Q: What is the target, and where does the binder sit on it?

A: It is a NIF system FeS cluster assembly NifU N-terminal domain-containing protein from Hyphomicrobiales, possibly just one domain of it. The site spans a helix near its N-terminus and neighboring loops, strands and helices. All structures here are computed, and each effect on binding is a judgment drawn from a prediction of the interface, with nothing measured.

Q: The target sequence is: MSDNIYSDKILEYAAHISRIGRLNNPDATSKKQAHPCGSTITVDLKVEDHIVIDFAHEIHACVLGQASASLLASHIIGQTTQDLKILRKVIYQMLTQDGPSPQAPFEDFSCLQPIKDYKVRHAATLLPFDATIDCIQQIEENKCSNHSFDKKK

The starting minibinder, 75 residues long, is: QSSRYEYHNMSAEEIKALGKKYAKKVLESGVDENDLEKVKALLKKFFIEDNLTDSQAALFPDGGLVLSYAKEMQQ

The predicted pose of the binder on its target:
């Protein structure tokens, strides 16, 4: 079959990016840059009860990085923070370790699989996931600290 | 980069059309497709000629999509 990484699905996702912008009151913000290509992203995230309730991003990237960010933005609302950690691990293994493509509800992310053969693109493809995981870690660390300290108002 | 809402605003068909246009121009130039620095320099000239915004030009940073189409045209 074709090894063309610039599938119609990739192009459609790159052309229809939702949630571009910033949140007014994010629970966390992460700014990341992918090396060596220099792609950048800023992710704002809001989480309640371990569930993503809001997401916004600003991205400057090639078609593949745009498609990756679009895939995440269109699937992230309502997902648990744990499922997103698993998703990032699955994508990382798919790209770098011949791992399987994601299962439901993330089947569309399989369109990223051909990028496995283009190592210089791996960082840009992972960038939206890395920024989101960083946001989740910030939120979890704040909640853990607040839970550990019974602070007066 | 200058505006929070700046977006390339290109459809998938417009991205394809522009990528194919640039693929034809790269092939017509005679530049070695494996010489990525020359390909990138040529694409930058095309971006300027077509008055692409920074967001639109970002879609084609090293000619990956362009070169994919160029290979298809040569088979």
């Amino acid at each position: 079959m074709s090894d063309n990484i610039y599938s119609d699905k990739i192009l459609e996702y790159a052309a229809h990016i939702s949630r571009i912008g910033r949140l007014n009151n994010p629970d966390a913000t992460s700014k990341k840059q992918a090396h060596p290509c220099g792609s950048t992203i800023t992710v704002d995230l809001k989480v309640e009860d371990h569930i993503v309730i809001d997401f916004a991003h600003e991205i400057h990237a090639c078609v593949l990085g745009q498609a990756s960010a679009s895939l995440l933005a269109s699937h992230i609302i309502g997902q648990t923070t744990q499922d997103l950690k698993i998703l990032r691990k699955v994508i990382y293994q798919m790209l770098t370790q011949d791992g399987p493509s994601p299962q439901a509800p993330f089947e569309d992310f399989s369109c990223l699989q051909p990028i496995k053969d283009y190592k210089v693109r791996h960082a840009a493809t992972l960038l939206p996931f890395d920024a989101t995981i960083d946001c989740i870690q910030q939120i979890e660390e704040n909640k853990c600290s607040n839970h550990s300290f019974d602070k007066k108002k | 980069q200058s505006s929070r809402y700046e977006y390339h605003n290109m459809s998938a068909e417009e991205i394809k059309a522009l990528g194919k246009k640039y693929a034809k121009k790269v092939l017509e130039s005679g530049v070695d497709e494996n010489d990525l620095e020359k390909v990138k320099a040529l694409l930058k000239k095309f971006f300027i000629e077509d008055n692409l915004t920074d967001s639109q030009a970002a879609l084609f940073p090293d000619g990956g999509l362009v070169l994919s189409y160029a290979k298809e045209m040569q088979q």

How do they meet?

A: In an early binder loop, Y7 rests on target I17 and I20, and H8 hydrogen bonds to the backbone of target A14. On the binder's first helix, A12 touches target L11 and E12, while K16 touches target L11 and forms a salt bridge with D8. Further along, binder L59 meets target V63 and Q66, binder P61 meets target C62, binder D62 pairs with target R121, and binder L65 lies against target Y6 and L11.

Q: What does Y to F at position 7 of the binder do?

A: The predicted effect is positive, and this design becomes the incumbent, the best so far and the base for further edits. Either ring lies against target I17 and I20, so the contacts show no difference. Those nonpolar side chains may simply suit a ring without a hydroxyl.

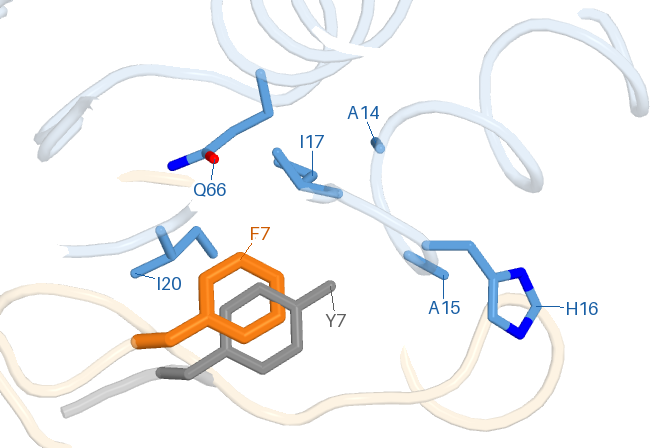
Y to F at position 7, with the old side chain gray, the new one orange, and target residues, including I17 and I20, blue. Only one of the repeated predictions is pictured each time, with dashes for its possible hydrogen bonds; some don't hold up in repeat predictions, and the text doesn't count them.

Q: And Y to L at position 5?

A: Here the predicted effect is negative, so the incumbent stays. This loop tyrosine leans on target E58, whereas leucine finds no lasting partner, perhaps for lack of reach. Binder L59 also loses touch with target Q66.

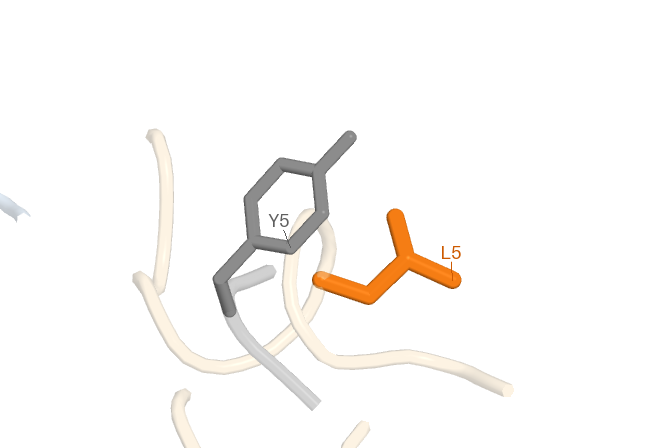
Y to L at position 5, with the old binder laid onto the new pose and no target residue near enough to draw.

Q: How about A to L at position 12?

A: Its predicted effect is strongly negative. Alanine fits against target L11 and E12, but leucine keeps only L11. Binder H8 and I15 gain contact with target A15, and H8 bonds to target Q66, yet on the binder's third helix A58 leaves target H60 and L59 leaves Q66. A branched side chain here may disturb how the other parts settle.

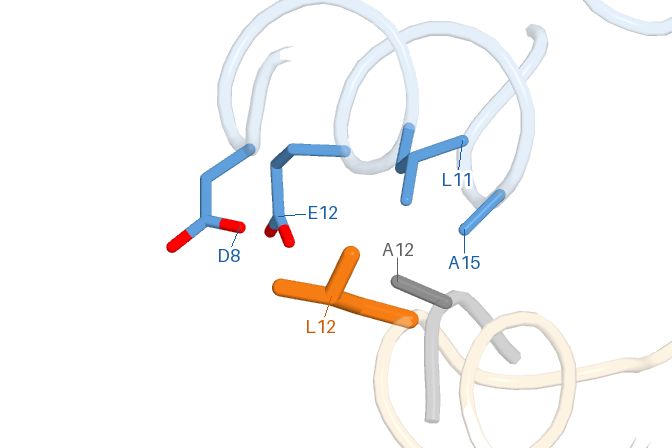
A to L at position 12, beside target D8, L11, E12 and A15.

Q: What happens with L to W at position 59?

A: The predicted effect is negative, and large. Leucine on the third helix nestles against target V63 and Q66, while the tryptophan design cannot be placed reliably on the target. The double ring is plausibly too bulky for that spot.

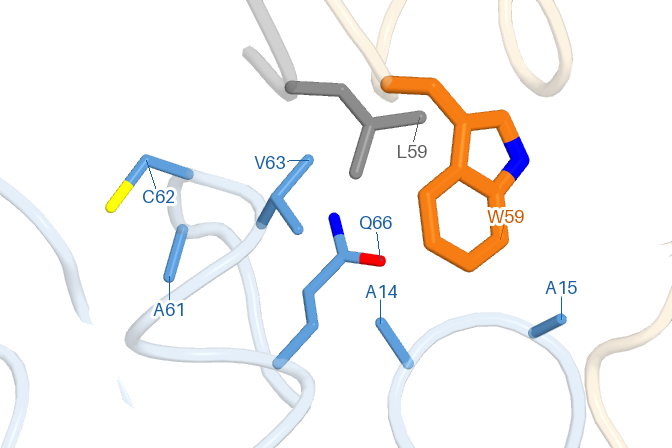
L to W at position 59, with target C62, V63 and Q66 among its neighbors.

Q: What about K to Y at position 16?

A: This has a strongly negative predicted effect. Lysine offers a charge to target D8 and a hydrocarbon stem to target L11. Tyrosine cannot form that salt bridge, which may be why the binder's position becomes uncertain.

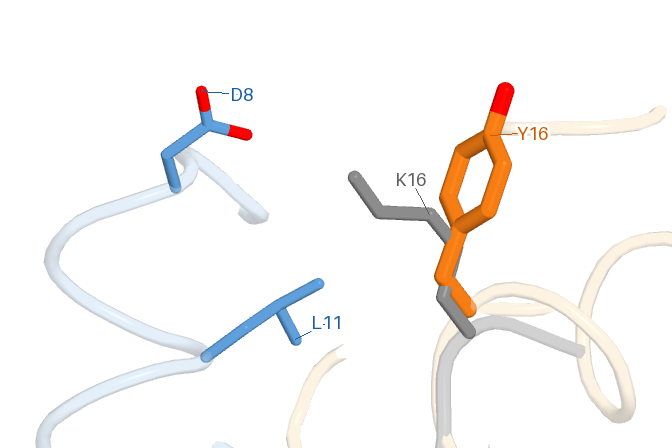
K to Y at position 16, near target D8 and L11.

Q: Suppose A to L at position 12 comes with K to R at position 16?

A: Together their predicted effect is strongly negative. The original pair covers target D8, L11 and E12, and the new pair yields no dependable arrangement. Arginine keeps the charge but does not rescue a leucine that already fares badly alone.

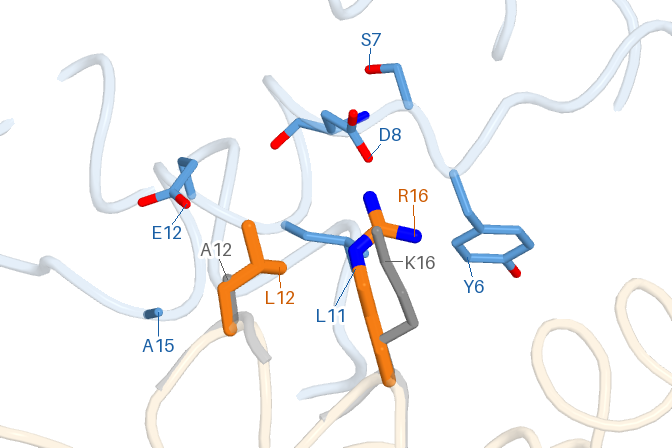
A to L at position 12 and K to R at position 16, laid onto the earlier pose by target D8, L11 and E12.

Q: And K to R at position 16 with L to Q at position 65?

A: Again the prediction is a large negative effect. Arginine retains the contacts with target D8 and L11, and glutamine on the fourth helix still touches target Y6, though binder A58 loses target H60. A polar amide may be a poorer partner for that aromatic ring, but neither edit is isolated.

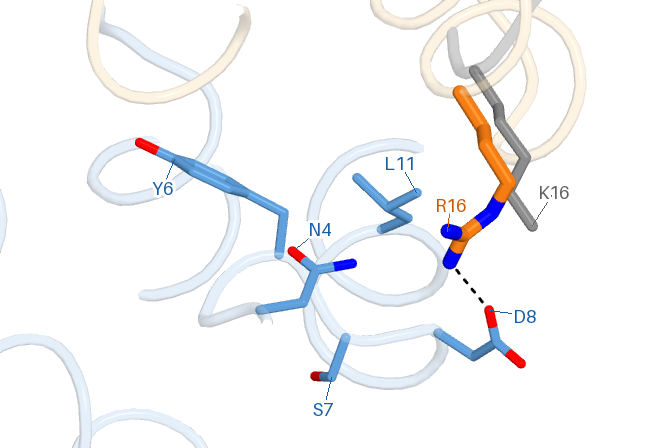
K to R at position 16, alongside target Y6, D8 and L11.

Q: What comes of Y to L at position 5 plus S to E at position 11?

A: The predicted effect is heavily negative. Leucine again gives up target E58. The loop serine only grazes target A15, whereas glutamate hydrogen bonds to target H16, and binder H8 and I15 pick up target A15. Since the leucine alone costs less, the glutamate seems to add harm, which these new contacts do not explain.

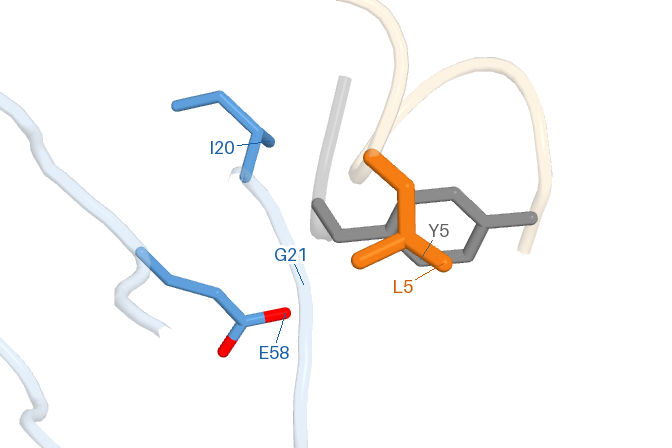
Y to L at position 5, with target I20, G21 and E58.

Q: How does F to Y at position 7 fare with A to L at position 58?

A: The predicted effect comes out negative. Tyrosine keeps target I17 and I20, and leucine keeps alanine's partner, target H60. The binder shifts, however, its H8 gaining a hydrogen bond to target Q66 as its L59 loses that residue. Undoing the earlier gain could account for this, so the leucine's role is unclear.

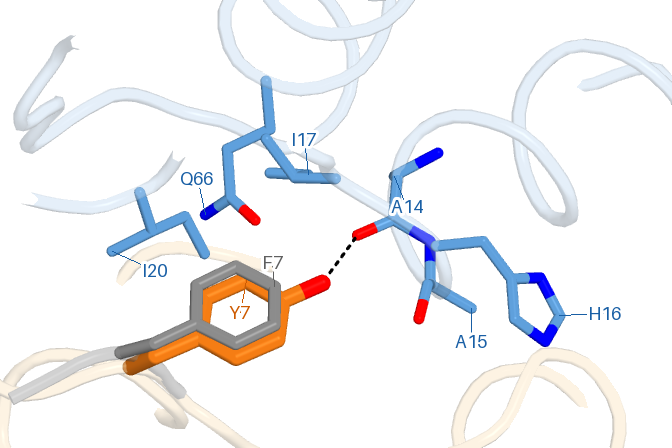
F to Y at position 7, next to target I17, I20 and Q66.

Q: What does P to S at position 61 do?

A: It has a positive predicted effect, and the new incumbent carries both F7 and S61. Proline touches target C62, while serine has no persistent contact with the target. Elsewhere, binder I15 comes to rest on target A15. One reading is that a less rigid loop lets the remaining interface settle better.

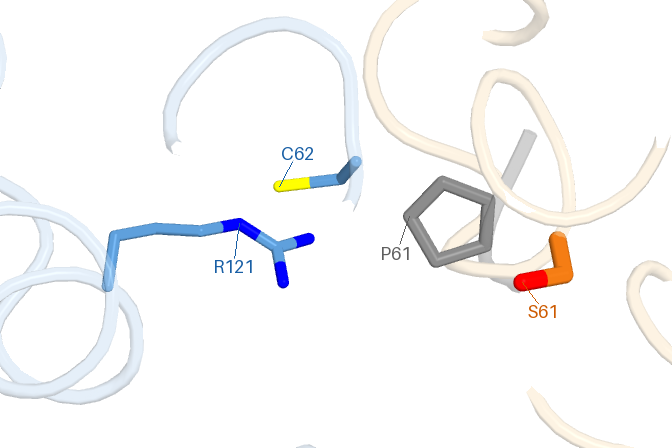
P to S at position 61, near target C62 and R121.

Q: What about Y to L at position 5 with A to F at position 58?

A: The predicted effect is roughly neutral, and the incumbent stands. By now binder Y5 lies against target I20, E58 and I59 and hydrogen bonds to the I59 backbone. Leucine loses all of that, and binder I15 leaves target A15. Phenylalanine, however, extends beyond target H60 to G38, S39 and A61, so a gain there may offset the losses.

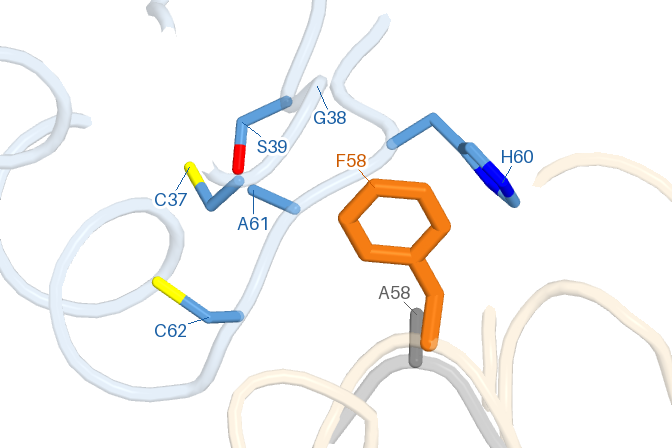
A to F at position 58, among target G38, S39, H60 and A61.

Q: And Y to V at position 5 with I to N at position 15?

A: A large negative effect is predicted. Tyrosine's hold around target I20, E58 and I59 and isoleucine's on target A15 give way to a complex with no trustworthy geometry. Both edits remove nonpolar surface, and either could be responsible.

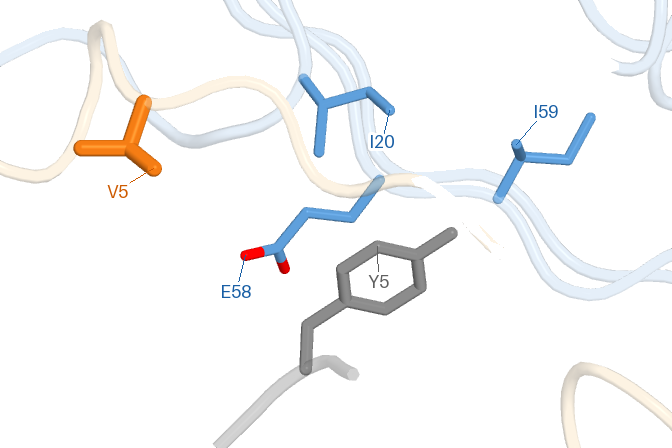
Y to V at position 5, laid onto the earlier pose beside target I20, E58 and I59.

Q: What follows from L to R at position 65?

A: The predicted effect is sharply negative. Leucine sits against target Y6, and with arginine no convincing placement emerges. Together with the glutamine design, this suggests that the patch prefers a nonpolar side chain.

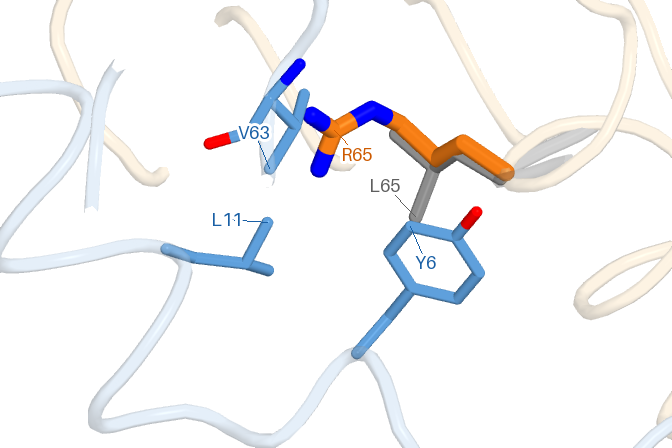
L to R at position 65, overlaid on the earlier pose with target Y6, L11 and V63.

Q: How about I to N at position 15 with S to I at position 68?

A: For this pair the predicted effect is strongly negative. The binder docks differently: position 15 trades target A15 for a hydrogen bond to Q66, and position 68, on the fourth helix, moves from target Y6 to L11 and E12. Relocating a hydrophobic side chain may encourage a poorer arrangement, though the two edits cannot be separated.

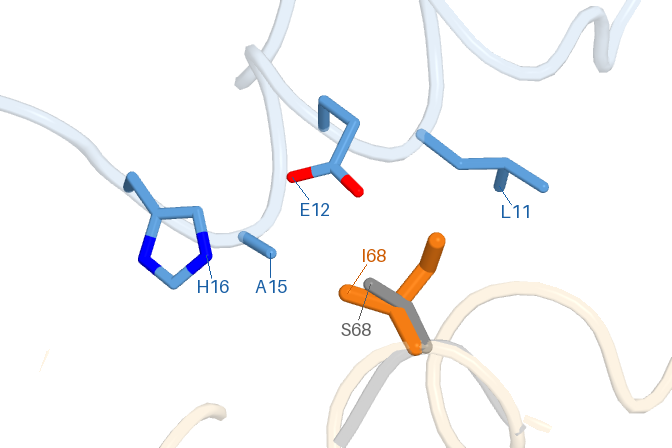
S to I at position 68, with the old binder laid onto the new pose near target L11, E12, A15 and H16.

Q: What does L to K at position 59 bring?

A: A negative predicted effect. Leucine's contact with target V63 is replaced by hydrogen bonds to target Q66 and the A14 backbone, and the binder shifts. Its R4 gains a salt bridge with target D54 but presses against the like-charged target R19. Binder Y5 loses target E58, and binder H8 loses its bond to A14. The new polar contacts apparently do not repay the lost fit.

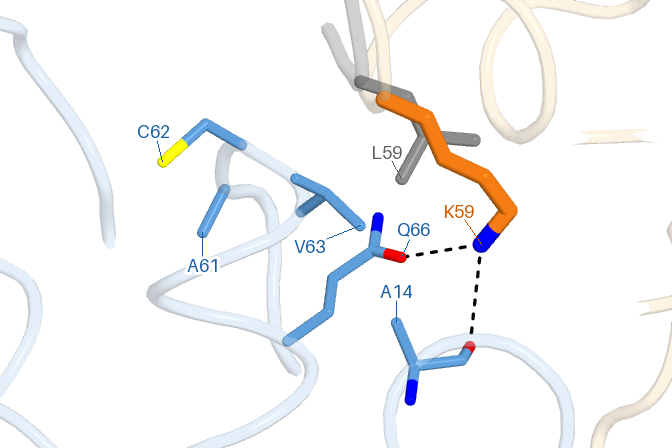
L to K at position 59, close to target A14, V63 and Q66.

Q: And E to P at position 6 with A to K at position 12?

A: The predicted effect is positive, so both edits join the incumbent. Neither residue at loop position 6 holds on to the target. Lysine keeps alanine's contact with target L11, reaches D8 and forms a salt bridge with E12. Binder Q1 also gains packing and a backbone hydrogen bond with target N24, and binder S2 meets target L23. Lysine plausibly suits its acidic neighbors as leucine does not, and proline may steady the loop, but neither can be credited alone.

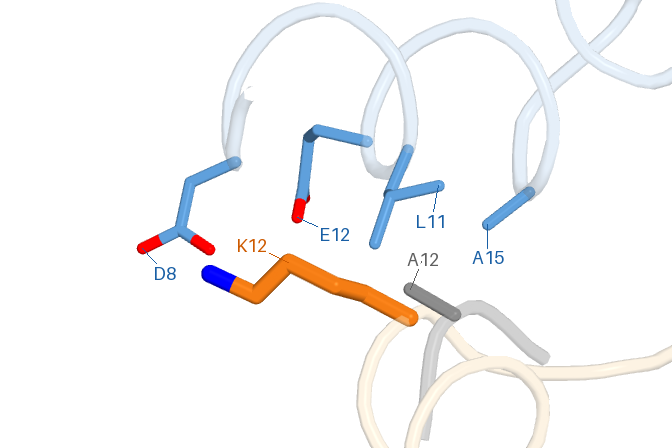
A to K at position 12, facing target D8, L11, E12 and A15.

Q: What about K to R at position 16 with D to Y at position 62?

A: Their predicted effect is negative by a wide margin. Arginine preserves the contacts with target D8 and L11. Tyrosine abandons aspartate's contact with target C62 and its salt bridge with R121, lying on target C37 and G38 instead. Binder L65 gains target V63, but the binder's N-terminus releases target L23 and N24. The lost charge pair is a plausible cause, although every design with this arginine fares badly.

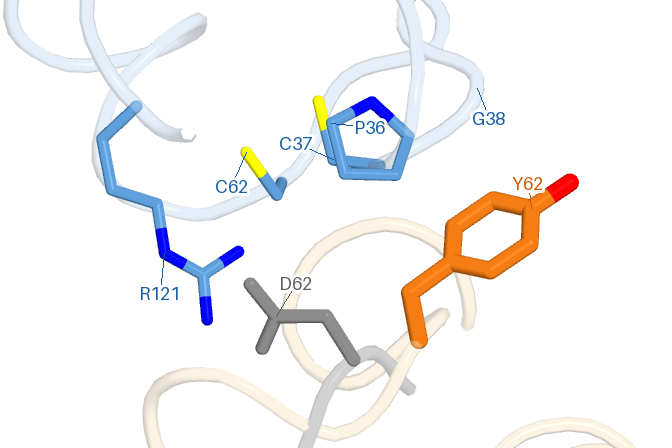
D to Y at position 62, amid target C37, G38, C62 and R121.

Q: How does F to M at position 7 turn out?

A: The predicted effect is negative. Phenylalanine now spans target I17, I20 and I59, whereas methionine touches I59 and Q66. The binder's N-terminus again loses target L23 and N24. A flexible chain probably covers the isoleucine cluster less well than a flat ring.

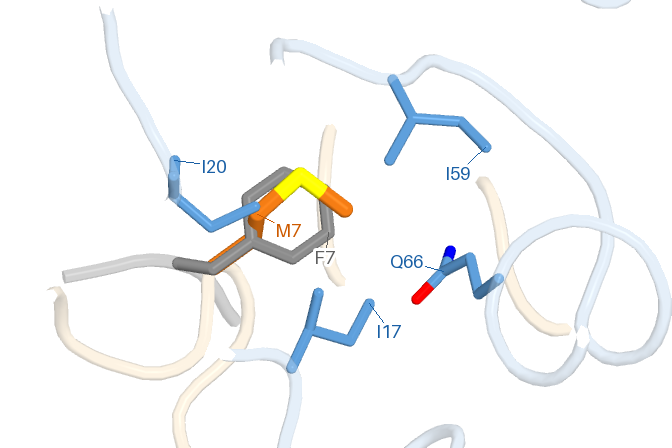
F to M at position 7, with target I17, I20, I59 and Q66.

Q: Which design is best overall?

A: It is the incumbent with E to P at position 6, Y to F at position 7, A to K at position 12 and P to S at position 61. Its predicted binding is far better than the starting design's, and its interface is modelled with confidence.

Its sequence is: QSSRYPFHNMSKEEIKALGKKYAKKVLESGVDENDLEKVKALLKKFFIEDNLTDSQAALFSDGGLVLSYAKEMQQ

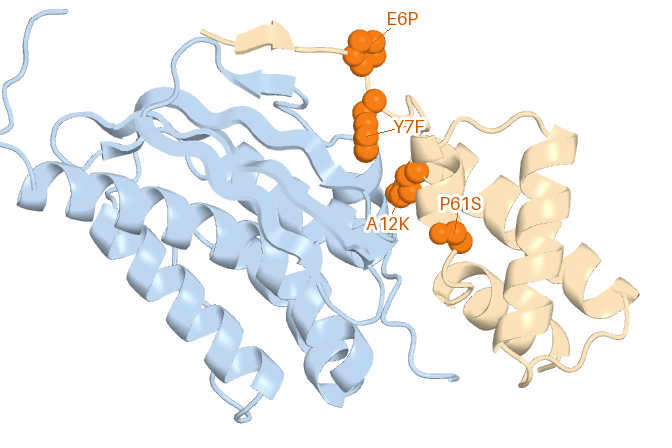
The whole final complex, with the target pale blue, the binder pale orange, and side chains that differ from the start as orange spheres.

Q: So what does this target want from a binder?

A: The predictions favor nonpolar packing flanked by matched charges. On the binder, that means phenylalanine at 7 for target I17, I20 and I59, leucine at 59 for target V63 and Q66, and leucine at 65 for target Y6 and L11. Lysine at 16 answers target D8. With support only from paired edits, lysine at 12 suits target E12, isoleucine at 15 suits target A15, and aspartate at 62 suits target R121.

They also favor serine over proline at 61, and tyrosine at 5, which meets target E58 while the binder's N-terminal stretch pairs backbone to backbone with target I20, R22 and N24.

They argue against leucine at 12, tyrosine at 16, tryptophan or lysine at 59, polar or charged residues at 65, and losing the ring at 5 or 7. Extra contacts are not expected to be enough on their own, since several designs gain hydrogen bonds and still fare worse.